Nanobody Mutations at the Helical Surface of an EF-Hand Protein

The nanobody covers a largely helical surface of a eukaryotic EF-hand domain-containing protein, where nonpolar side chains lie among charged ones beside the C-terminal tail. All structures and outcomes here are computed, and none rests on a binding measurement.

Target: MASNQCLNSEQWKKRTAKIELNETQKQEIKEAFDLFDVDGSGTINVKELKIAMQALGFLPKKEEIKKLIAEIDKEGIGTISFEDFFAIMSVKMSEKDEKEEILKAFKLFDDDDTGGITLNNIKRVAKELGENLTDGELQEMLDEADRDGDGEINEEEFLRMMQKTSLY

Starting nanobody: QVQLVESGGGLVQAGGSLRLSCAASGSIGIFDVVGWYRQAPGKQRELVATIDVAGITNYADSVKGRFTISRDNAKNTVYLQMNSLKPEDTAVYYCRHVRPSLRITKDYWGQGTQVTVSS

Predicted structure:
Amino acid sequence: MASNQCLNSEQWKKRTAKIELNETQKQEIKEAFDLFDVDGSGTINVKELKIAMQALGFLPKKEEIKKLIAEIDKEGIGTISFEDFFAIMSVKMSEKDEKEEILKAFKLFDDDDTGGITLNNIKRVAKELGENLTDGELQEMLDEADRDGDGEINEEEFLRMMQKTSLY
Amino acid sequence: QVQLVESGGGLVQAGGSLRLSCAASGSIGIFDVVGWYRQAPGKQRELVATIDVAGITNYADSVKGRFTISRDNAKNTVYLQMNSLKPEDTAVYYCRHVRPSLRITKDYWGQGTQVTVSS
């Protein structure tokens, strides 16, 4: 029997503990929250979560908002604390920066804009970097990265494999 | 299969410089992400710098502007140039190579090299 777990407020806090935002980012999060904390209680209505995220430049889908509310407000109180909002937004900002850096690396390989990294792409980059790898070694590296065996690594696969390194 | 050997550590006065090297005994993967970590006595190991295949580097705030990571793929070697060293930089420095995969990500660590910065 496999158990499924949803993130909760404490798990969001743990994910945030390793994130170091600059003071401008922290102030932006607070300002977005304060727009909707009209009584200064330190909480906002869950109905305001989407608009507060949009104030920070995110375009969350309806499904994403429903999932976040379910993860944060399990007791059904109908409000979100600043601490919870800060934890969520810290993670989301870090993930956006991470994705942008990984996609720059993807475009290094996919210089012909086909949407996939091929053996020819890898051979070109290897030569540019001064690597002394054989075609066989390069093919083996591609095969290890290519889960579905179509001979290419698409953008989504590349993002997932690089994120698994936990170094972005 | 890949063995990592760090070198270049030692004792240096504050304000001095050191260059660490991390030599790999096997082929470095074209998608590998390479990083330097350090562990001071009584503290947890922390990330110092990373470099990926695109040459994109990232640094801990405590070392920005003083440390530079670089990669020489022809020599299978990654470097950490450490300038303007401070006593708080005293630590064992470890090289790490992470080989990404949708299947099994491979993780290689060196044994470490000691850096001691005297005041």
């Amino acid at each position: 029997m496999a158990s499924n777990q949803c993130l909760n407020s404490e798990q969001w806090k743990k994910r945030t503990a390793k994130i170091e935002l600059n003071e401008t980012q922290k102030q932006e999060i607070k300002e977005a929250f304060d727009l909707f904390d009209v009584d200064g209680s330190g909480t906002i209505n869950v109905k305001e979560l989407k608009i507060a995220m949009q104030a920070l430049g995110f375009l969350p889908k309806k499904e994403e908002i429903k999932k976040l509310i379910a993860e944060i407000d399990k007791e059904g109180i109908g409000t979100i604390s600043f601490e919870d909002f800060f934890a969520i937004m810290s993670v989301k900002m870090s993930e956006k920066d991470e994705k942008e850096e990984i996609l720059k690396a993807f475009k290094l390989f996919d210089d012909d804009d086909t949407g996939g990294i091929t053996l020819n792409n890898i051979k070109r980059v290897a030569k540019e970097l001064g690597e002394n790898l054989t075609d066989g070694e390069l093919q083996e590296m591609l095969d290890e990265a290519d889960r579905d065996g179509d001979g290419e690594i698409n953008e989504e696969e590349f993002l997932r494999m690089m994120q698994k390194t936990s170094l972005y | 299969q890949v063995q990592l050997v760090e070198s270049g550590g030692g004792l240096v006065q504050a304000g001095g410089s050191l260059r660490l090297s991390c030599a790999a005994s096997g082929s470095i993967g074209i998608f590998d992400v390479v990083g330097w970590y350090r562990q001071a006595p009584g503290k947890q190991r922390e990330l110092v710098a990373t470099i990926d295949v695109a040459g994109i580097t990232n640094y801990a705030d405590s070392v920005k502007g003083r440390f530079t990571i670089s990669r020489d793929n022809a020599k299978n070697t990654v470097y950490l140039q450490m300038n303007s060293l401070k006593p708080e930089d005293t630590a064992v420095y470890y090289c790490r190579h992470v080989r990404p995969s949708l299947r099994i990500t491979k993780d290689y660590w060196g044994q470490g090299t000691q850096v001691t910065v005297s005041s």

Numbering is sequential along each chain, rather than by an antibody scheme. Each step mutates the incumbent, the best nanobody so far, and is compared with it.

Step 1. I56L alters a CDR2 residue lying against target E101 and K104, while R96S and V98K alter CDR3 residues that respectively graze and contact target T165 and L167. The variant underperforms in silico. It has no reliable pose; lysine may suit the leucine contact poorly, but no mutation is isolated.

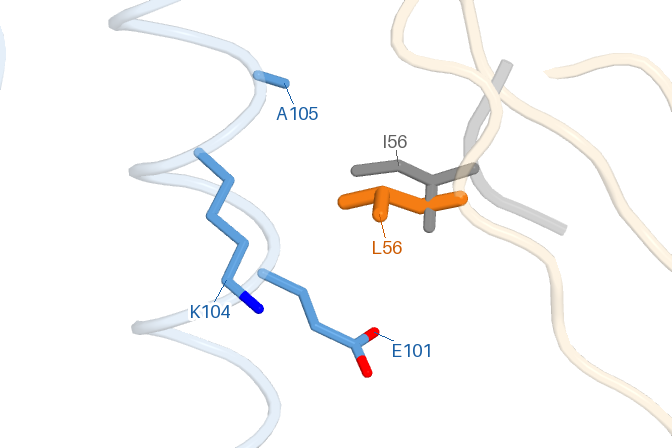
I56L beside target E101, K104 and A105, with the old side chain gray, the new orange and target residues blue. These views use one predicted model apiece and draw its polar contacts as dashes; the text follows the consensus of the predictions, so the two can differ.

Step 2. G29R and F31Y in CDR1 accompany N58Y in CDR2. G29 skims target M141, F31 occupies a pocket of target F109, I117, I122, I153, F158 and M161, and N58 hydrogen-bonds to target E101. The modelled interaction gets much weaker. The pose is uncertain, though burying a hydroxyl in that oily pocket could be costly.

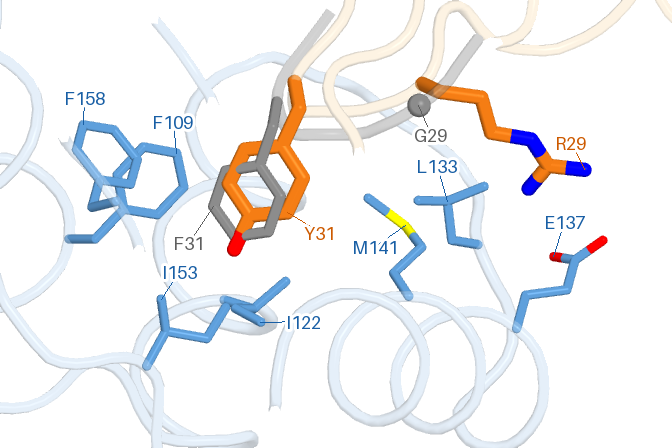
F31Y and G29R near target F109, I122, M141 and F158.

Step 3. I28E, G29N and F31L all fall in CDR1. I28 brushes target E131, L133 and M141, G29 brushes M141, and F31 fills the pocket. The combination is expected to hurt greatly. No dependable complex emerges; leucine may underfill the pocket, or glutamate repel E131.

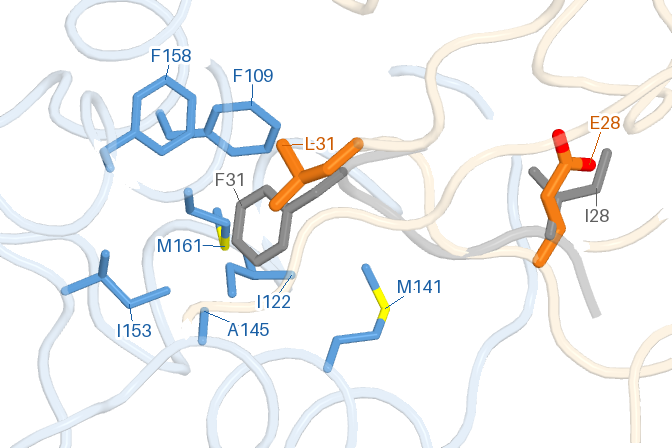
F31L and I28E near target F109, I122, M141 and F158.

Step 4. D52V replaces a CDR2 residue hydrogen-bonded to target Y168. In CDR3, S101G and R103S replace residues that hydrogen-bond to the target backbone at E144 and D143, respectively. The variant is inferior by the score. Lost polar contacts might contribute, but the placement is too uncertain to tell.

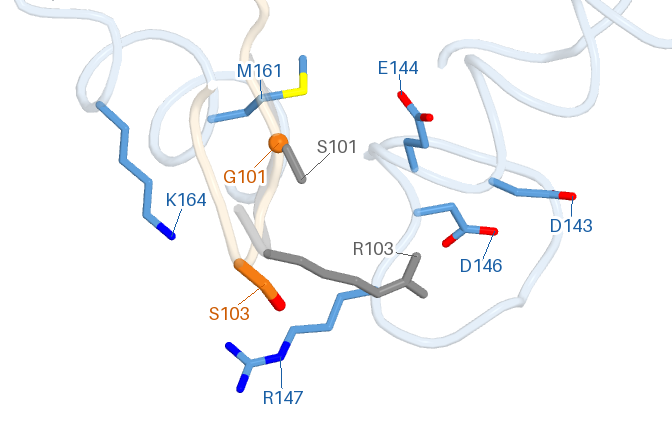
S101G and R103S near target D143, E144 and K164.

Step 5. G29T, A54G and N58S change the light touch on target M141, the CDR2 contact with target A105 and L108, and the hydrogen bond to target E101. Together they are predicted to destabilize the complex severely. No clear pose results; glycine may sacrifice packing and loosen CDR2.

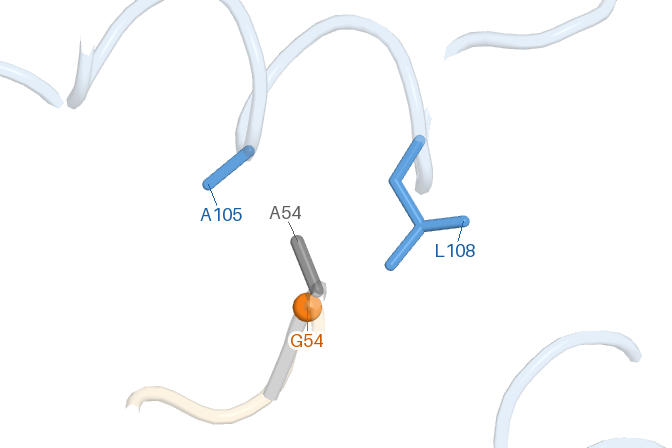
A54G, overlaid on the incumbent's pose, beside target A105 and L108.

Step 6. F31W, D52W and A54V enlarge the pocket residue, the partner of target Y168, and the residue against target A105 and L108. The modelled interaction gets stronger, and this variant becomes the incumbent. W31 retains the pocket contacts and hydrogen-bonds to the backbone of target M141. W52 exchanges Y168 for packing on target E101, I102, A105, F158 and M162, plus a hydrogen bond to E101. V54 meets target L108 and F109. Greater nonpolar burial probably outweighs some lost tail contacts, although credit cannot be divided among the mutations.

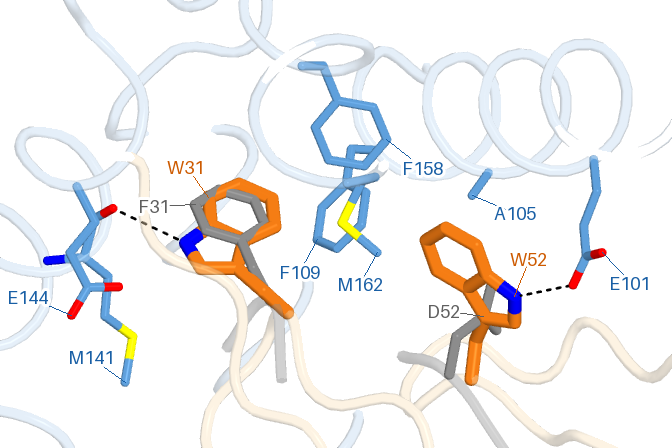
F31W and D52W among target E101, A105, F109, M141, F158 and M162.

Step 7. I28N, V53W and L102Y span all three CDRs. I28 grazes target E131 and M141, V53 rests on target L129, and L102 lies against target E144, A145, R147, R160 and M161. The variant underperforms badly in silico. Its pose is unresolved, but either aromatic ring might crowd the interface.

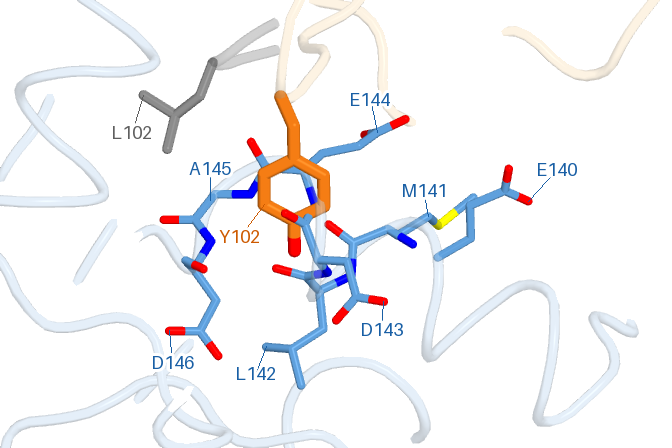
L102Y, overlaid on the incumbent's pose, near target M141, E144 and A145.

Step 8. I28E and W31Y alter the residue near target E131 and the pocket occupant, while T105Q alters a CDR3 contact with target T165. The result is far inferior by the score. There is no trustworthy pose. Both tyrosine at 31 and glutamate at 28 recur from earlier losses, making each suspect without implicating either alone.

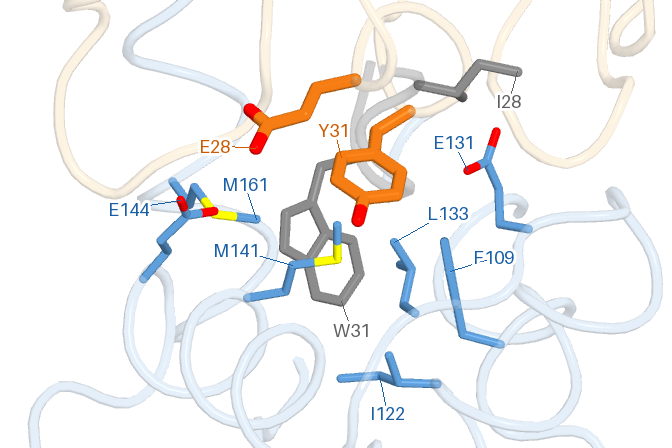
W31Y and I28E, overlaid on the incumbent's pose, near target F109, I122, E131 and M141.

Step 9. I28K alone replaces the isoleucine that skims target E131 and M141. The modelled interaction is essentially unchanged, so I28 stays. The lysine forms a salt bridge with E131, whose benefit may be offset by the cost of stripping water from both charges.

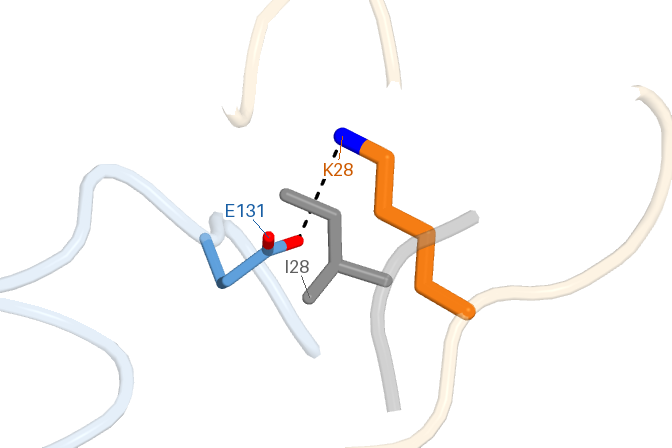
I28K beside target E131.

Step 10. V53A shortens the CDR2 side chain resting on target L129. The variant ties in silico, and V53 is kept. Alanine still reaches L129, suggesting that a small side chain suffices here.

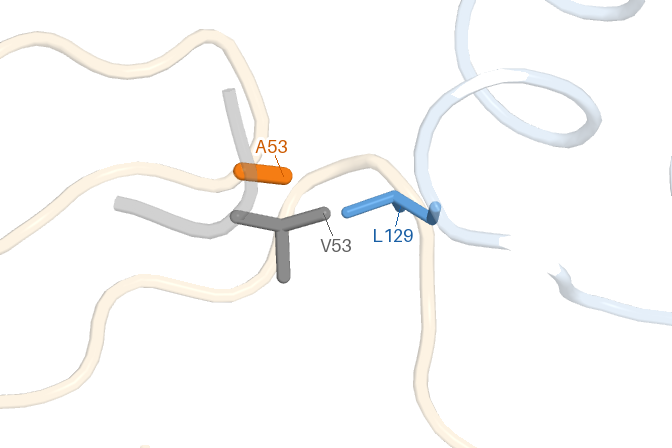
V53A beside target L129.

Step 11. S101T adds a methyl group to a CDR3 residue now only lightly touching target E144, M161 and K164. It is expected to hurt and is dropped. Threonine makes the same faint contacts, which leave the loss unexplained.

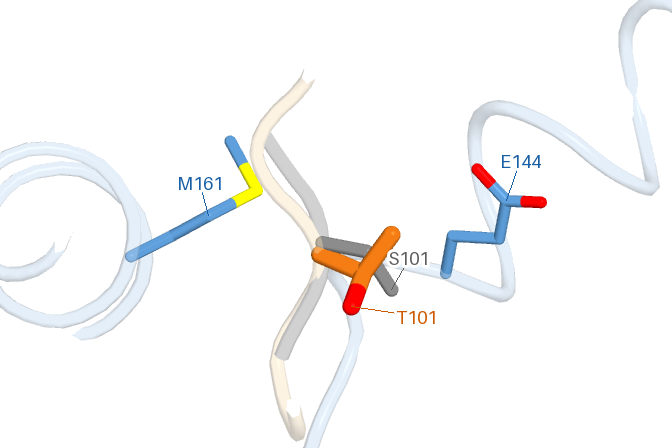
S101T near target E144 and M161.

Step 12. R96P replaces an arginine at the base of CDR3 that hydrogen-bonds to the backbone of target S166. The modelled interaction gets far weaker, and no reliable pose remains. Proline cannot donate that bond and may also distort the strand supporting the loop.

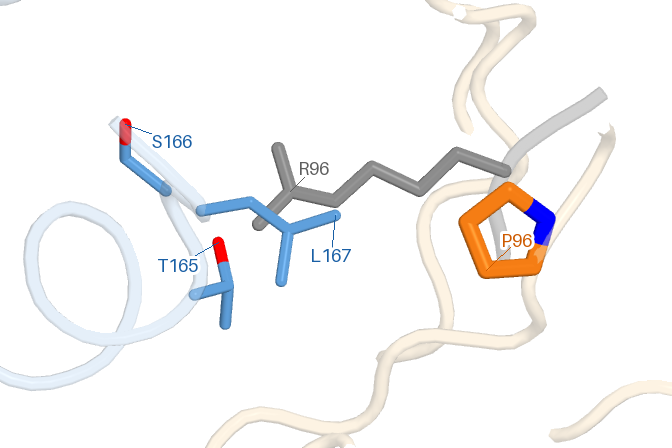
R96P near target T165, S166 and L167.

Step 13. W31F and W52D restore starting residues in the pocket and at the site between target E101 and M162. I56T alters a contact with target K104, A105 and L108. The set is predicted to destabilize the complex greatly. The pose is indeterminate, but making CDR2 smaller and more polar plausibly forfeits nonpolar packing.

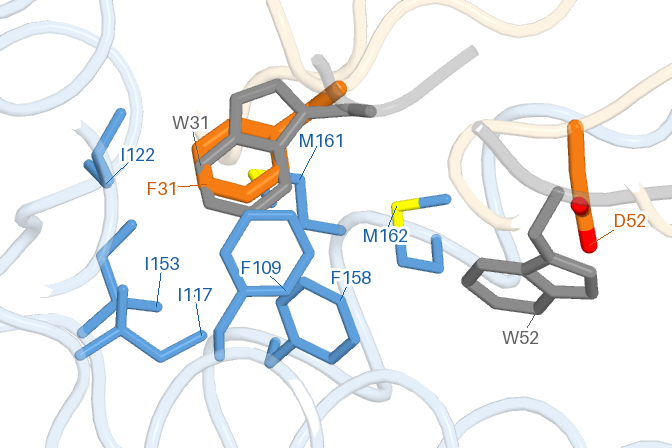
W31F and W52D among target F109, I122, F158 and M162.

Step 14. T50K lengthens a CDR2 residue that scarcely reaches target E101. The variant outperforms in silico and becomes the incumbent. K50 forms a salt bridge with E101, and nanobody D107 gains a hydrogen bond to target S166. This charge pair may matter more than that of step 9 because it adjoins the packing of W52.

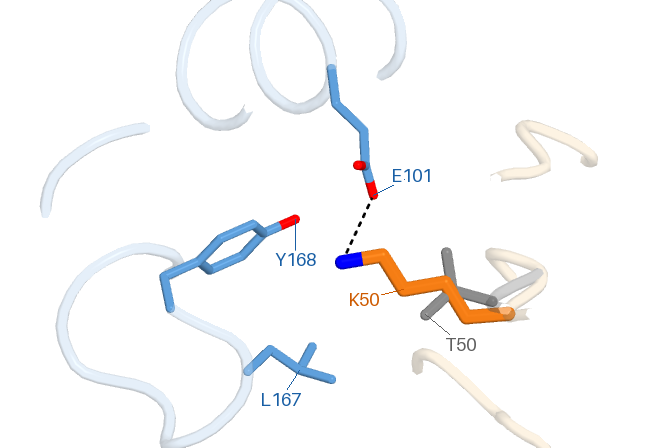
T50K near target E101, L167 and Y168.

Step 15. V54L enlarges the residue set against target A105, L108 and F109. It is expected to hurt substantially, so V54 remains. Leucine additionally reaches target V125, but K50 loses its salt bridge and W52 its hydrogen bond to target E101. The extra bulk probably displaces CDR2.

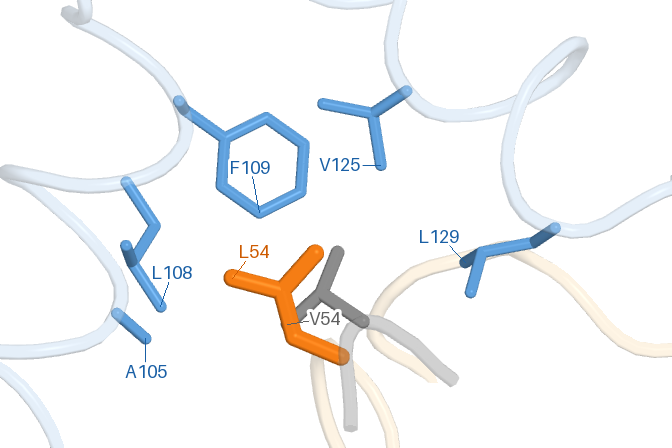
V54L among target A105, L108, F109, V125 and L129.

Step 16. W31F changes the pocket occupant, I56L the contact with target K104, A105 and L108, and L102E the CDR3 residue against target E144, A145, R147 and M161. The set is predicted to stabilize the complex and is carried forward. F31 keeps most pocket contacts but loses the bond to target M141, and L56 adds target E101. E102 preserves its backbone bond with E144 and forms salt bridges with target R160 and K164. These charge pairs are a plausible, though unisolated, source of the gain. Evidently W31F and I56L, each part of an earlier loss, can be accommodated.

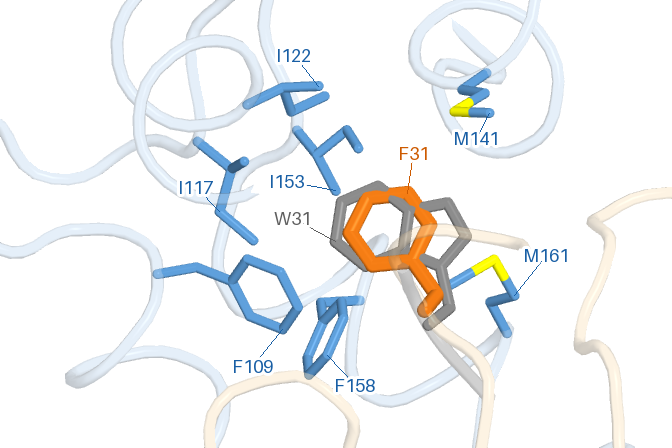
W31F among target F109, I122, M141, I153, F158 and M161.

The design from step 16 is the best overall, carrying T50K, D52W, A54V, I56L and L102E, with F31 restored. It is far superior to the start by the score, and its predicted interface is moderately confident.

Final nanobody: QVQLVESGGGLVQAGGSLRLSCAASGSIGIFDVVGWYRQAPGKQRELVAKIWVVGLTNYADSVKGRFTISRDNAKNTVYLQMNSLKPEDTAVYYCRHVRPSERITKDYWGQGTQVTVSS

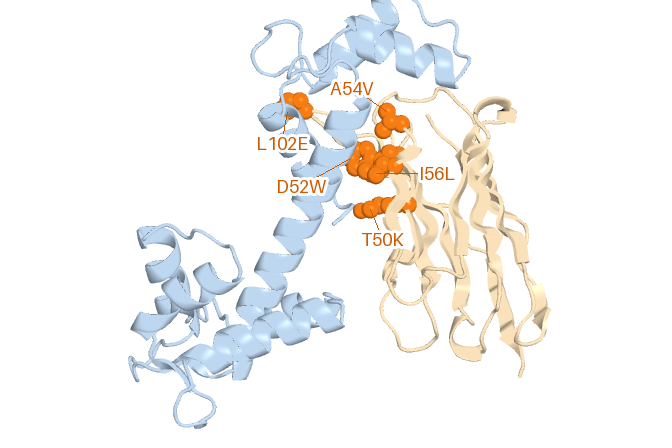
The final complex, with the target pale blue, the nanobody pale orange and side chains differing from the start as orange spheres.

The predictions favor a nonpolar center with matched charges at its rim. Nanobody position 31 suits phenylalanine or tryptophan in the pocket around target F109 and F158, flanked by the unvaried I30. CDR2 suits tryptophan at 52, valine at 54 and leucine or isoleucine at 56 along the target helix from E101 to F109. At the rim, the models favor nanobody K50 opposite target E101, R96 beside target S166 and, less certainly, E102 opposite target R160 and K164. Positions 28 and 53 tolerate some change without gain. The clearest substitutions to avoid are leucine at 54, proline at 96 and threonine at 101; tyrosine or leucine at 31 and glutamate at 28 are doubtful, appearing only in losing combinations.